# Reshaping a nanobody against an RloB family protein

Let's begin with the surface that the nanobody covered. It lay on an RloB family protein from Porphyromonas and spanned helices and neighbouring loops, mixing greasy side chains with polar and charged ones. The structures were all models, and computation rather than experiment decided whether each mutation helped, hurt or maintained binding.

Here is the target: MKRTKSYSRKSAHKSSNLIIIFCEGEDTEPAYFKPFCKEDSRLKVKLYPPDKSHPNNSPRGLYLRAKRYKQENDLRNDDSIWLVFDSDYNDLEELKKVRQMAEEQKFHIAQSNPCFELWIYYHYASSVPKNAPTSQIGWKEYLDEQISGGWKAEACHQMVKTAIEHAESTFQADCDDIPTLYSTECYKLLEDILQLQDGWC

And the starting nanobody, our first lead: EVQLVESGGGLVQAGGSLRLFCAASGFTFSSAVMAWLRQAPGKRREWVALIISDGSKAYADSVKDRFTISRDNAKNTVSLQMNSLKPEDTAIYFCARNGFDEPKLWGQGTQVTVSS

Predicted structure:
């Protein structure tokens, strides 16, 4: 009886890098990220939108859900966890606390001020108009009126590099690294996705 | 004041080609997001293609690799080159300004009919 260990001699990269996304919204964010969840030779994206077993969808709720996921799963050093949430409807001190806790756990944050719809907007424009909405509800309505029939995840997927350039060129944060109004960190998440996917150019 | 005028539609056999044309006026064309939409009988309007100010383009999966959107900022025009046409491409095609102030200013559209 002979067992050969030589058939395991070369362990190529057997699994893709893993990016895990916990997001606050139940509609826009899942629709946007779903196209990135397909299997790729270098990257797997797993998306965790709100569900019934995780009713707390606040930034703190996302943090706790991500912490539990990390404890229950065997993650590699080159895997990453991202918390995607809005500035609107959240108190500034809570946002600071969640960001500090996420840093301690090595979680990444993609926060949008006021909301995720700003990130969608940057796929189509380089600047925010003078009278742009300052709230999530205003931005949902504004985006729907400006891009009637045009906001589609498949279109955005083709324009992510443009959106990164627009969002990065306008990005500002306060002294606690909280994005200021009309700034979004989503470009950082999408940079990582594109750098790890085969189609980055 | 804003006007979008589509042209170039017609009847064509499957496998053929058409070029649609949109003349735009009444706004700063060079900075605008421009799009083509279509609506088949009994169906809702759907996005076909868009082109933003820097020339970046996106296409619906159903037309990718067959259709090409382009713009000419000197002439204030947007074009849609449609190759390898299929009967399911039959629709009224609309040029649209996906600009953020006037999403309801559509032209009358141009009919494209692809016979099998």
């Amino acid at each position: 009886m002979k067992r050969t260990k030589s058939y395991s001699r070369k362990s190529a990269h057997k699994s893709s890098n893993l990016i895990i996304i916990f997001c606050e919204g139940e509609d826009t964010e899942p629709a946007y990220f779903k196209p990135f969840c397909k299997e790729d030779s270098r990257l797997k994206v797993k998306l965790y939108p709100p569900d019934k077993s995780h009713p707390n969808n606040s930034p703190r709720g996302l943090y706790l859900r991500a912490k539990r996921y990390k404890q229950e799963n065997d993650l590699r050093n080159d895997d990453s966890i991202w918390l995607v949430f809005d500035s609107d409807y959240n108190d500034l001190e809570e946002l600071k606390k969640v960001r500090q806790m996420a840093e301690e756990q090595k979680f990444h944050i993609a926060q949008s001020n006021p909301c995720f719809e700003l990130w969608i907007y940057y796929h189509y424009a380089s600047s925010v108009p003078k009278n742009a909405p300052t709230s999530q509800i205003g931005w949902k309505e504004y985006l729907d009126e400006q891009i009637s029939g045009g906001w589609k995840a498949e279109a955005c997927h083709q324009m992510v590099k443009t959106a990164i350039e627009h969002a990065e060129s306008t990005f500002q944060a306060d002294c606690d690294d909280i994005p200021t109004l009309y700034s979004t960190e989503c470009y950082k998440l999408l940079e990582d996705i594109l750098q790890l996917q085969d189609g980055w150019c | 004041e804003v006007q979008l005028v589509e042209s170039g539609g017609g009847l064509v056999q499957a496998g053929g080609s058409l070029r649609l044309f949109c003349a735009a006026s009444g706004f700063t064309f060079s900075s605008a997001v421009m799009a083509w939409l279509r609506q088949a009988p009994g169906k809702r309007r759907e996005w076909v293609a868009l082109i933003i100010s820097d020339g970046s383009k996106a296409y619906a999966d159903s037309v990718k690799d067959r259709f090409t959107i382009s713009r000419d900022n000197a002439k204030n025009t947007v074009s849609l080159q449609m190759n390898s046409l299929k009967p399911e491409d039959t629709a009224i095609y609309f040029c649209a300004r996906n600009g953020f102030d006037e999403p309801k200013l559509w032209g009358q559209g141009t009919q494209v009919t692809v016979s099998s």

Residues are numbered sequentially along each chain, without an antibody numbering scheme. Every mutation was in the binder, and each mutant was built on the current lead and compared with it.

## 1. N98R+F100Y

We start in CDR3. Binder Asn98 only brushed target Gln146, Ile147 and Ser148, while binder Phe100 rested against target Tyr124 and Ile147.

The pair was predicted to be severely damaging. No reliable pose emerged, so we can only guess whether the long cation, the added hydroxyl or both fitted badly.

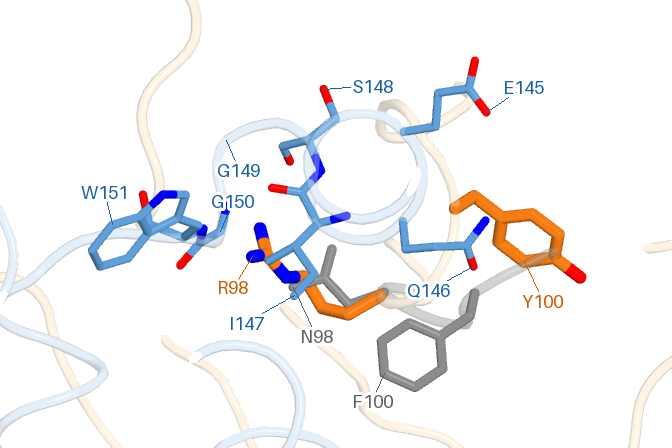
N98R+F100Y overlaid on the earlier pose near target Gln146, Ile147 and Ser148, with old side chains gray, new ones orange and target residues blue. Only one of the repeated predictions is pictured each time, with dashes for its possible hydrogen bonds; a bond that most other predictions lack is treated as absent in the text.

## 2. A58R

Over in CDR2, binder Ala58 nestled against target Ala155, Gln158 and Met159.

Arginine brought a large predicted loss, and the complex could not be modelled with confidence. Presumably a spot that suited a methyl group had too little room.

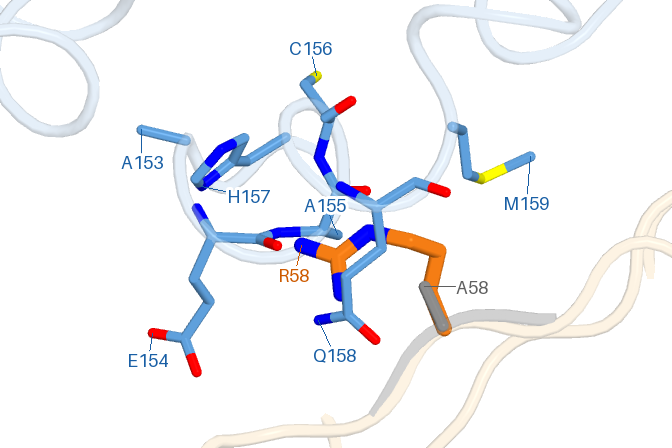
A58R overlaid on the earlier pose, beside target Ala155, Gln158 and Met159.

## 3. A58Q

What about glutamine, shorter than arginine and uncharged, in place of that same alanine against target Ala155, Gln158 and Met159?

The predicted effect was strongly negative, again without a dependable pose. Charge therefore could not be the whole story; bulk or polarity seemed likelier. The starting nanobody remained the current lead.

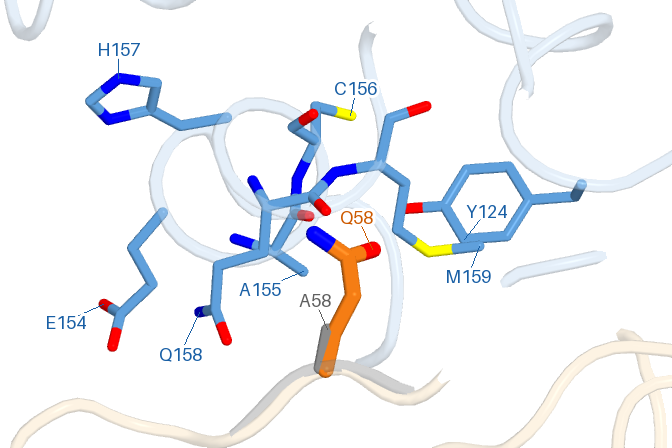
A58Q overlaid on the earlier pose, among target Tyr124, Ala155, Gln158 and Met159.

## 4. I52L+N98E

Binder Ile52, in CDR2, leaned on target Met159, and binder Asn98 grazed the target loop around Ser148.

Together these mutations gave a large predicted gain and became the current lead. Leu52 reached target Tyr124 as well as Met159, perhaps because leucine branches farther from the backbone. Glu98 lay against target Ile147 and Ser148, hydrogen bonding to the serine's side chain and backbone, a natural role for a carboxylate.

Other binder residues joined in: Leu37 met target Ser148, and the backbones of Gly99 and Phe100 formed hydrogen bonds with target Gln146 and Tyr142, respectively. This mutant alone could not divide the credit between its mutations.

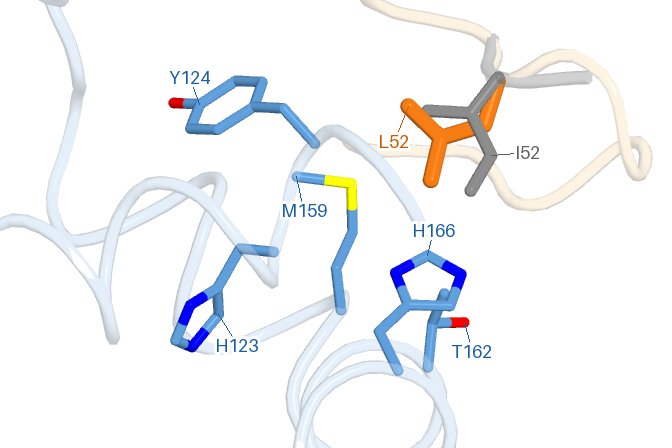
I52L beside target Tyr124 and Met159.

## 5. G99R

Binder Gly99, in CDR3, was now hydrogen bonded to target Gln146, backbone to backbone.

Arginine here was predicted to be highly damaging and left the binding pose uncertain. Glycine permits close approaches and unusual backbone angles, and this loop may have needed either.

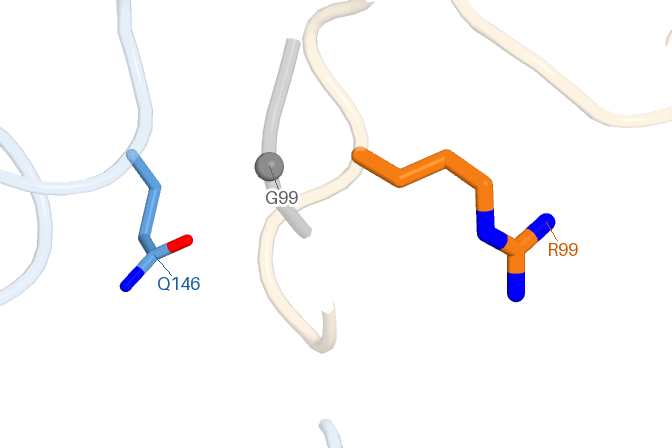
G99R overlaid on the earlier pose, next to target Gln146.

## 6. L52M

Back in CDR2, binder Leu52 sat against target Tyr124 and Met159. Methionine offered a similarly greasy but unbranched side chain.

The predicted loss was large. Met52 touched the same target residues, so the contacts did not explain it. Possibly the more flexible chain filled the space less snugly.

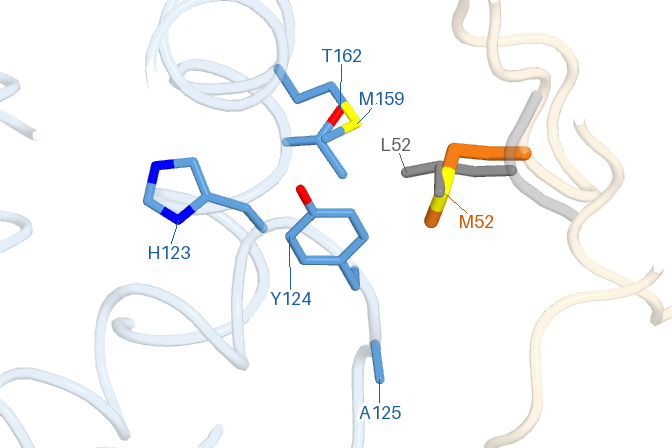
L52M with target Tyr124, Met159 and Thr162.

## 7. S56Y+F100Y

Binder Ser56, in CDR2, made a hydrogen bond to target Thr162. Binder Phe100 lay among target Tyr121, Tyr124, Tyr142, Gln146 and Ile147.

With tyrosine at both positions, the predicted effect was sharply negative, and no trustworthy pose was found. A ring might have crowded Thr162, or a hydroxyl might have been buried without a partner. F100Y had now appeared in two poor mutants, but never by itself.

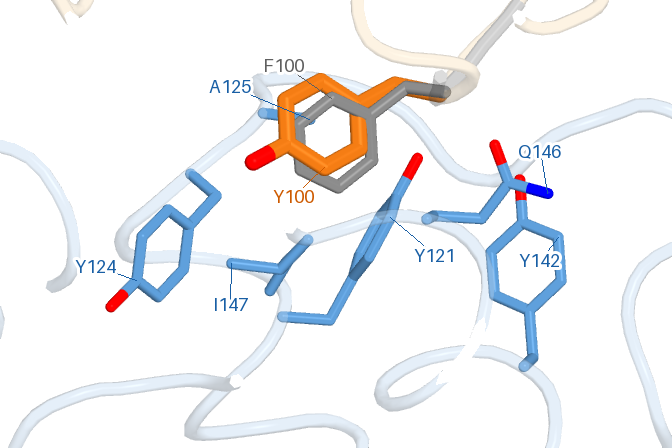
F100Y among target Tyr121, Tyr124, Tyr142 and Ile147.

## 8. E98Q+F100R

Here the binder's Glu98, hydrogen bonded to target Ser148, lost its charge, while its Phe100, among the target tyrosines and Ile147, gave way to a cation.

A large predicted loss followed, with no convincing placement of the nanobody. Either mutation could have sufficed: an amide accepts hydrogen bonds less strongly than a carboxylate, and arginine is costly to bury.

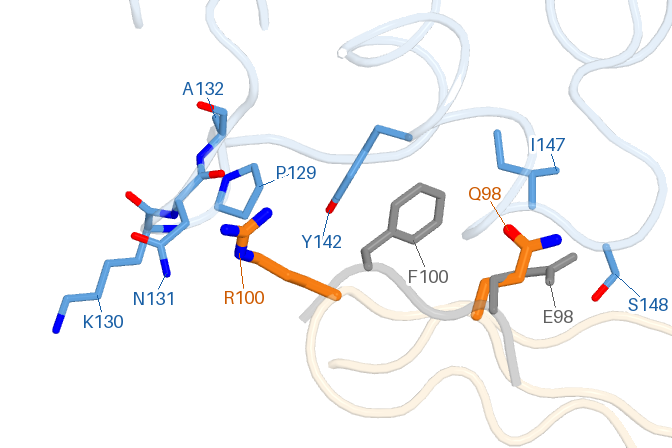
E98Q+F100R overlaid on the earlier pose, near target Lys130, Tyr142, Ile147 and Ser148.

## 9. L52Q

Now consider a polar replacement for binder Leu52, which touched target Tyr124 and Met159.

Glutamine was predicted to be damaging, though less so than methionine. It kept both contacts and added a hydrogen bond to the backbone of target His123, while binder Lys104 lost contact with target Gln146. The new bond may have only partly made up for leucine's shape and greasiness.

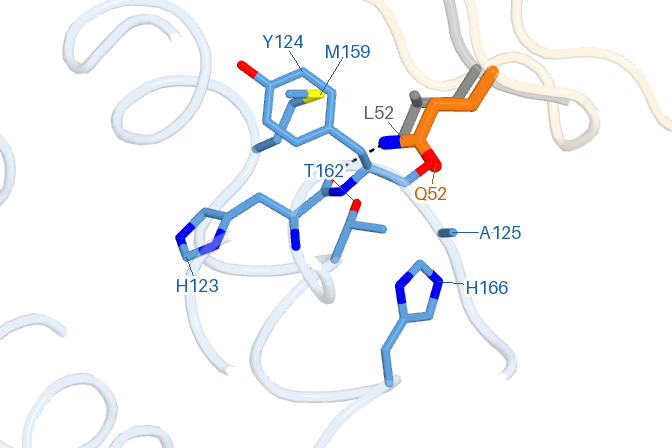
L52Q near target His123, Tyr124 and Met159.

## 10. Y59H

Binder Tyr59, in CDR2, used its backbone to hydrogen bond with target Gln158.

Histidine was predicted to be advantageous, and Y59H joined the current lead. The same bond persisted and no new contact appeared, so the interface offered no clear reason. The smaller ring may have acted within the nanobody itself.

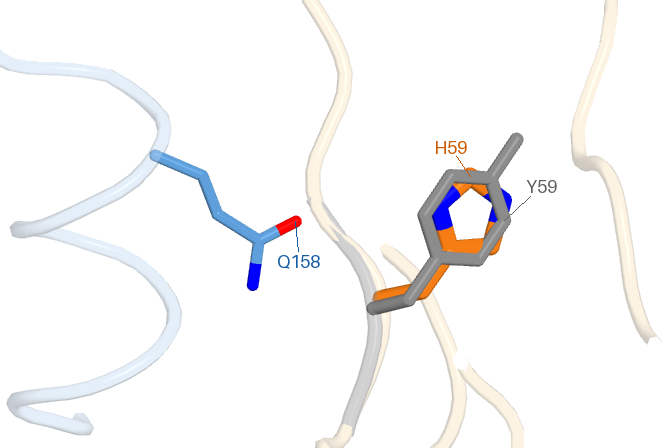
Y59H beside target Gln158.

## 11. A96Y

At the base of CDR3, binder Ala96 made only glancing contact with target Ser148.

For tyrosine, the predicted effect was strongly negative. The ring did press against Ser148, and the backbone of binder Phe100 gained a hydrogen bond to target Gln146. But binder Leu37 lost touch with Ser148, and binder Glu98 lost its packing there and its bond to the serine side chain. The newcomer apparently displaced more useful contacts.

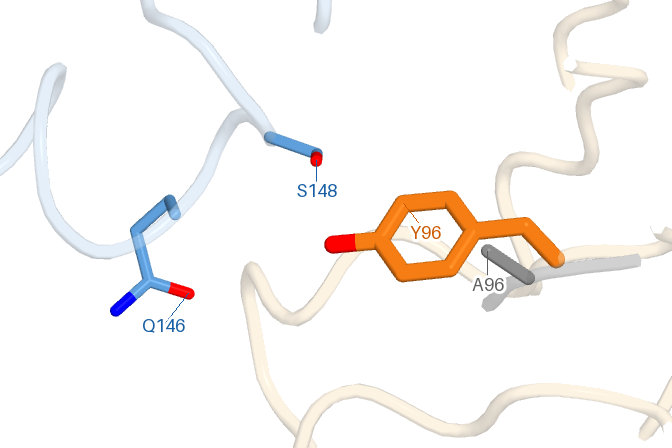
A96Y near target Gln146 and Ser148.

## 12. D54E+D101G

These binder aspartates sat at the margins: Asp54, in CDR2, skimmed target Thr162, and Asp101, in CDR3, skimmed target Lys130.

The combination yielded a predicted gain and was adopted into the current lead. Glu54 lightly touched target Thr162 and His166, and Gly101 just reached target Gln146. The backbone hydrogen bond of binder Phe100 switched from target Tyr142 to Gln146, and binder Trp106 came away from target Ser148. Glycine may have let CDR3 resettle, but neither mutation was tested separately.

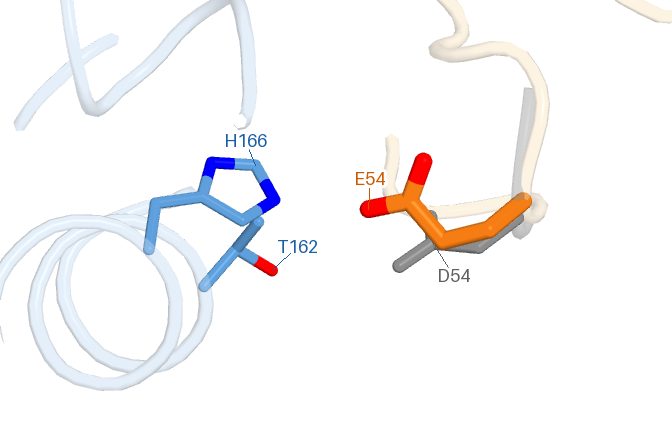
D54E near target Thr162 and His166.

## 13. E98N

This mutation restored the original asparagine in place of binder Glu98, which lay against target Ile147 and Ser148 and hydrogen bonded to the latter.

The reversion was predicted to be very damaging. Asn98 kept the hydrogen bonds and the Ile147 contact but no longer packed against Ser148. With this position isolated, we could infer that glutamate's reach, charge or both mattered.

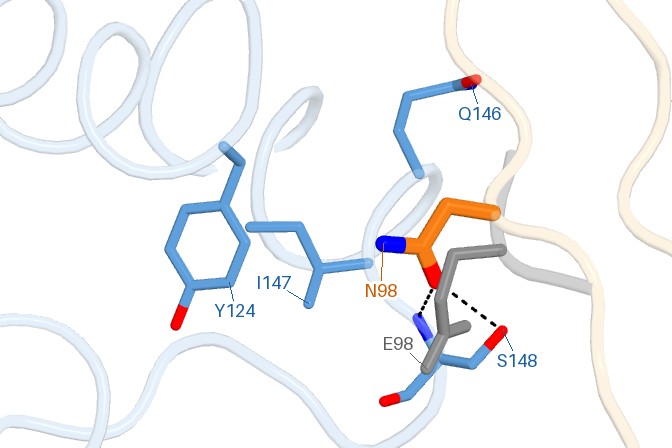
E98N beside target Ile147 and Ser148.

## 14. G101S

Binder Gly101, in CDR3, had only a faint contact with target Gln146.

Serine was predicted to be tolerated, with essentially no change, so the current lead kept glycine. Ser101 found no lasting target partner, and binder Phe100 lost its backbone bond to Gln146, suggesting that this bond was dispensable.

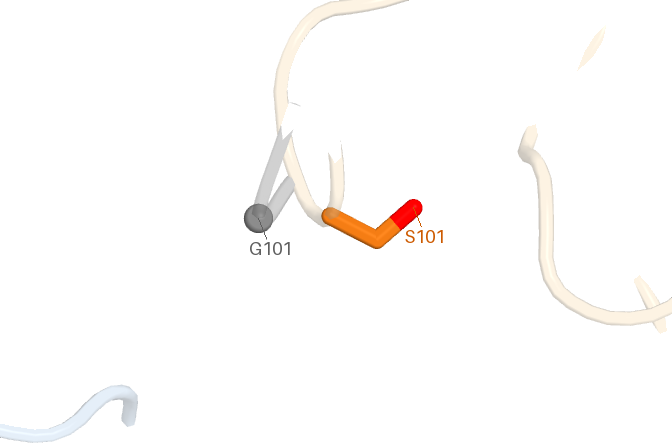
G101S, with no target residue close enough to be drawn.

## 15. L52R

We return to binder Leu52 and its neighbours, target Tyr124 and Met159.

Arginine produced a large predicted loss and no credible pose. A long, charged side chain probably suited that greasy patch poorly.

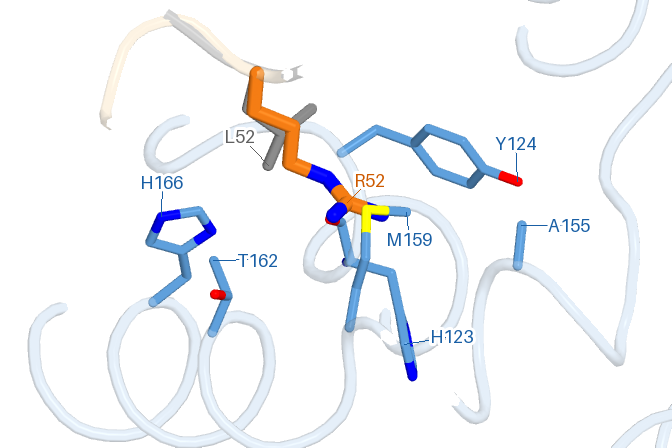
L52R overlaid on the earlier pose, near target Tyr124 and Met159.

## What this target wants

The best design overall was mutant 12, carrying I52L+D54E+Y59H+N98E+D101G. It had a confidently modelled interface and a large predicted gain over the start.

Its sequence: EVQLVESGGGLVQAGGSLRLFCAASGFTFSSAVMAWLRQAPGKRREWVALILSEGSKAHADSVKDRFTISRDNAKNTVSLQMNSLKPEDTAIYFCAREGFGEPKLWGQGTQVTVSS

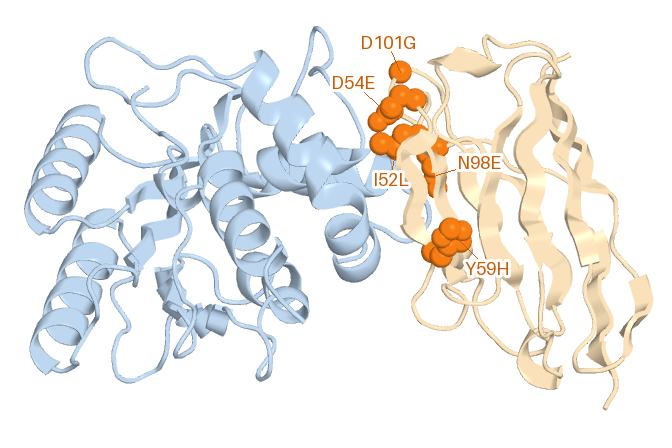
The whole final complex, with the target pale blue, the binder pale orange and side chains that differ from the start as orange spheres.

So, what should you take home? In the binder's CDR2, the predictions favored leucine at 52, sharing target Tyr124 and Met159 with Leu50, and a small alanine at 58. Binder Ser56 hydrogen bonded to target Thr162, and histidine was preferred to tyrosine at 59. From the framework, Trp47 covered target Lys152, Glu154 and Ala155, although that role went untested.

In CDR3, they favored alanine at 96, glutamate at 98 to grip target Ser148, and glycine at 99 against the target backbone. Phe100 filled the space among target Tyr121, Tyr124 and Ile147, and was only ever replaced alongside other mutations. Glycine or serine served at 101.

The predictions argued against extra bulk at binder positions 58, 96 and 99, against methionine, glutamine or arginine at 52, and against giving up the glutamate at 98.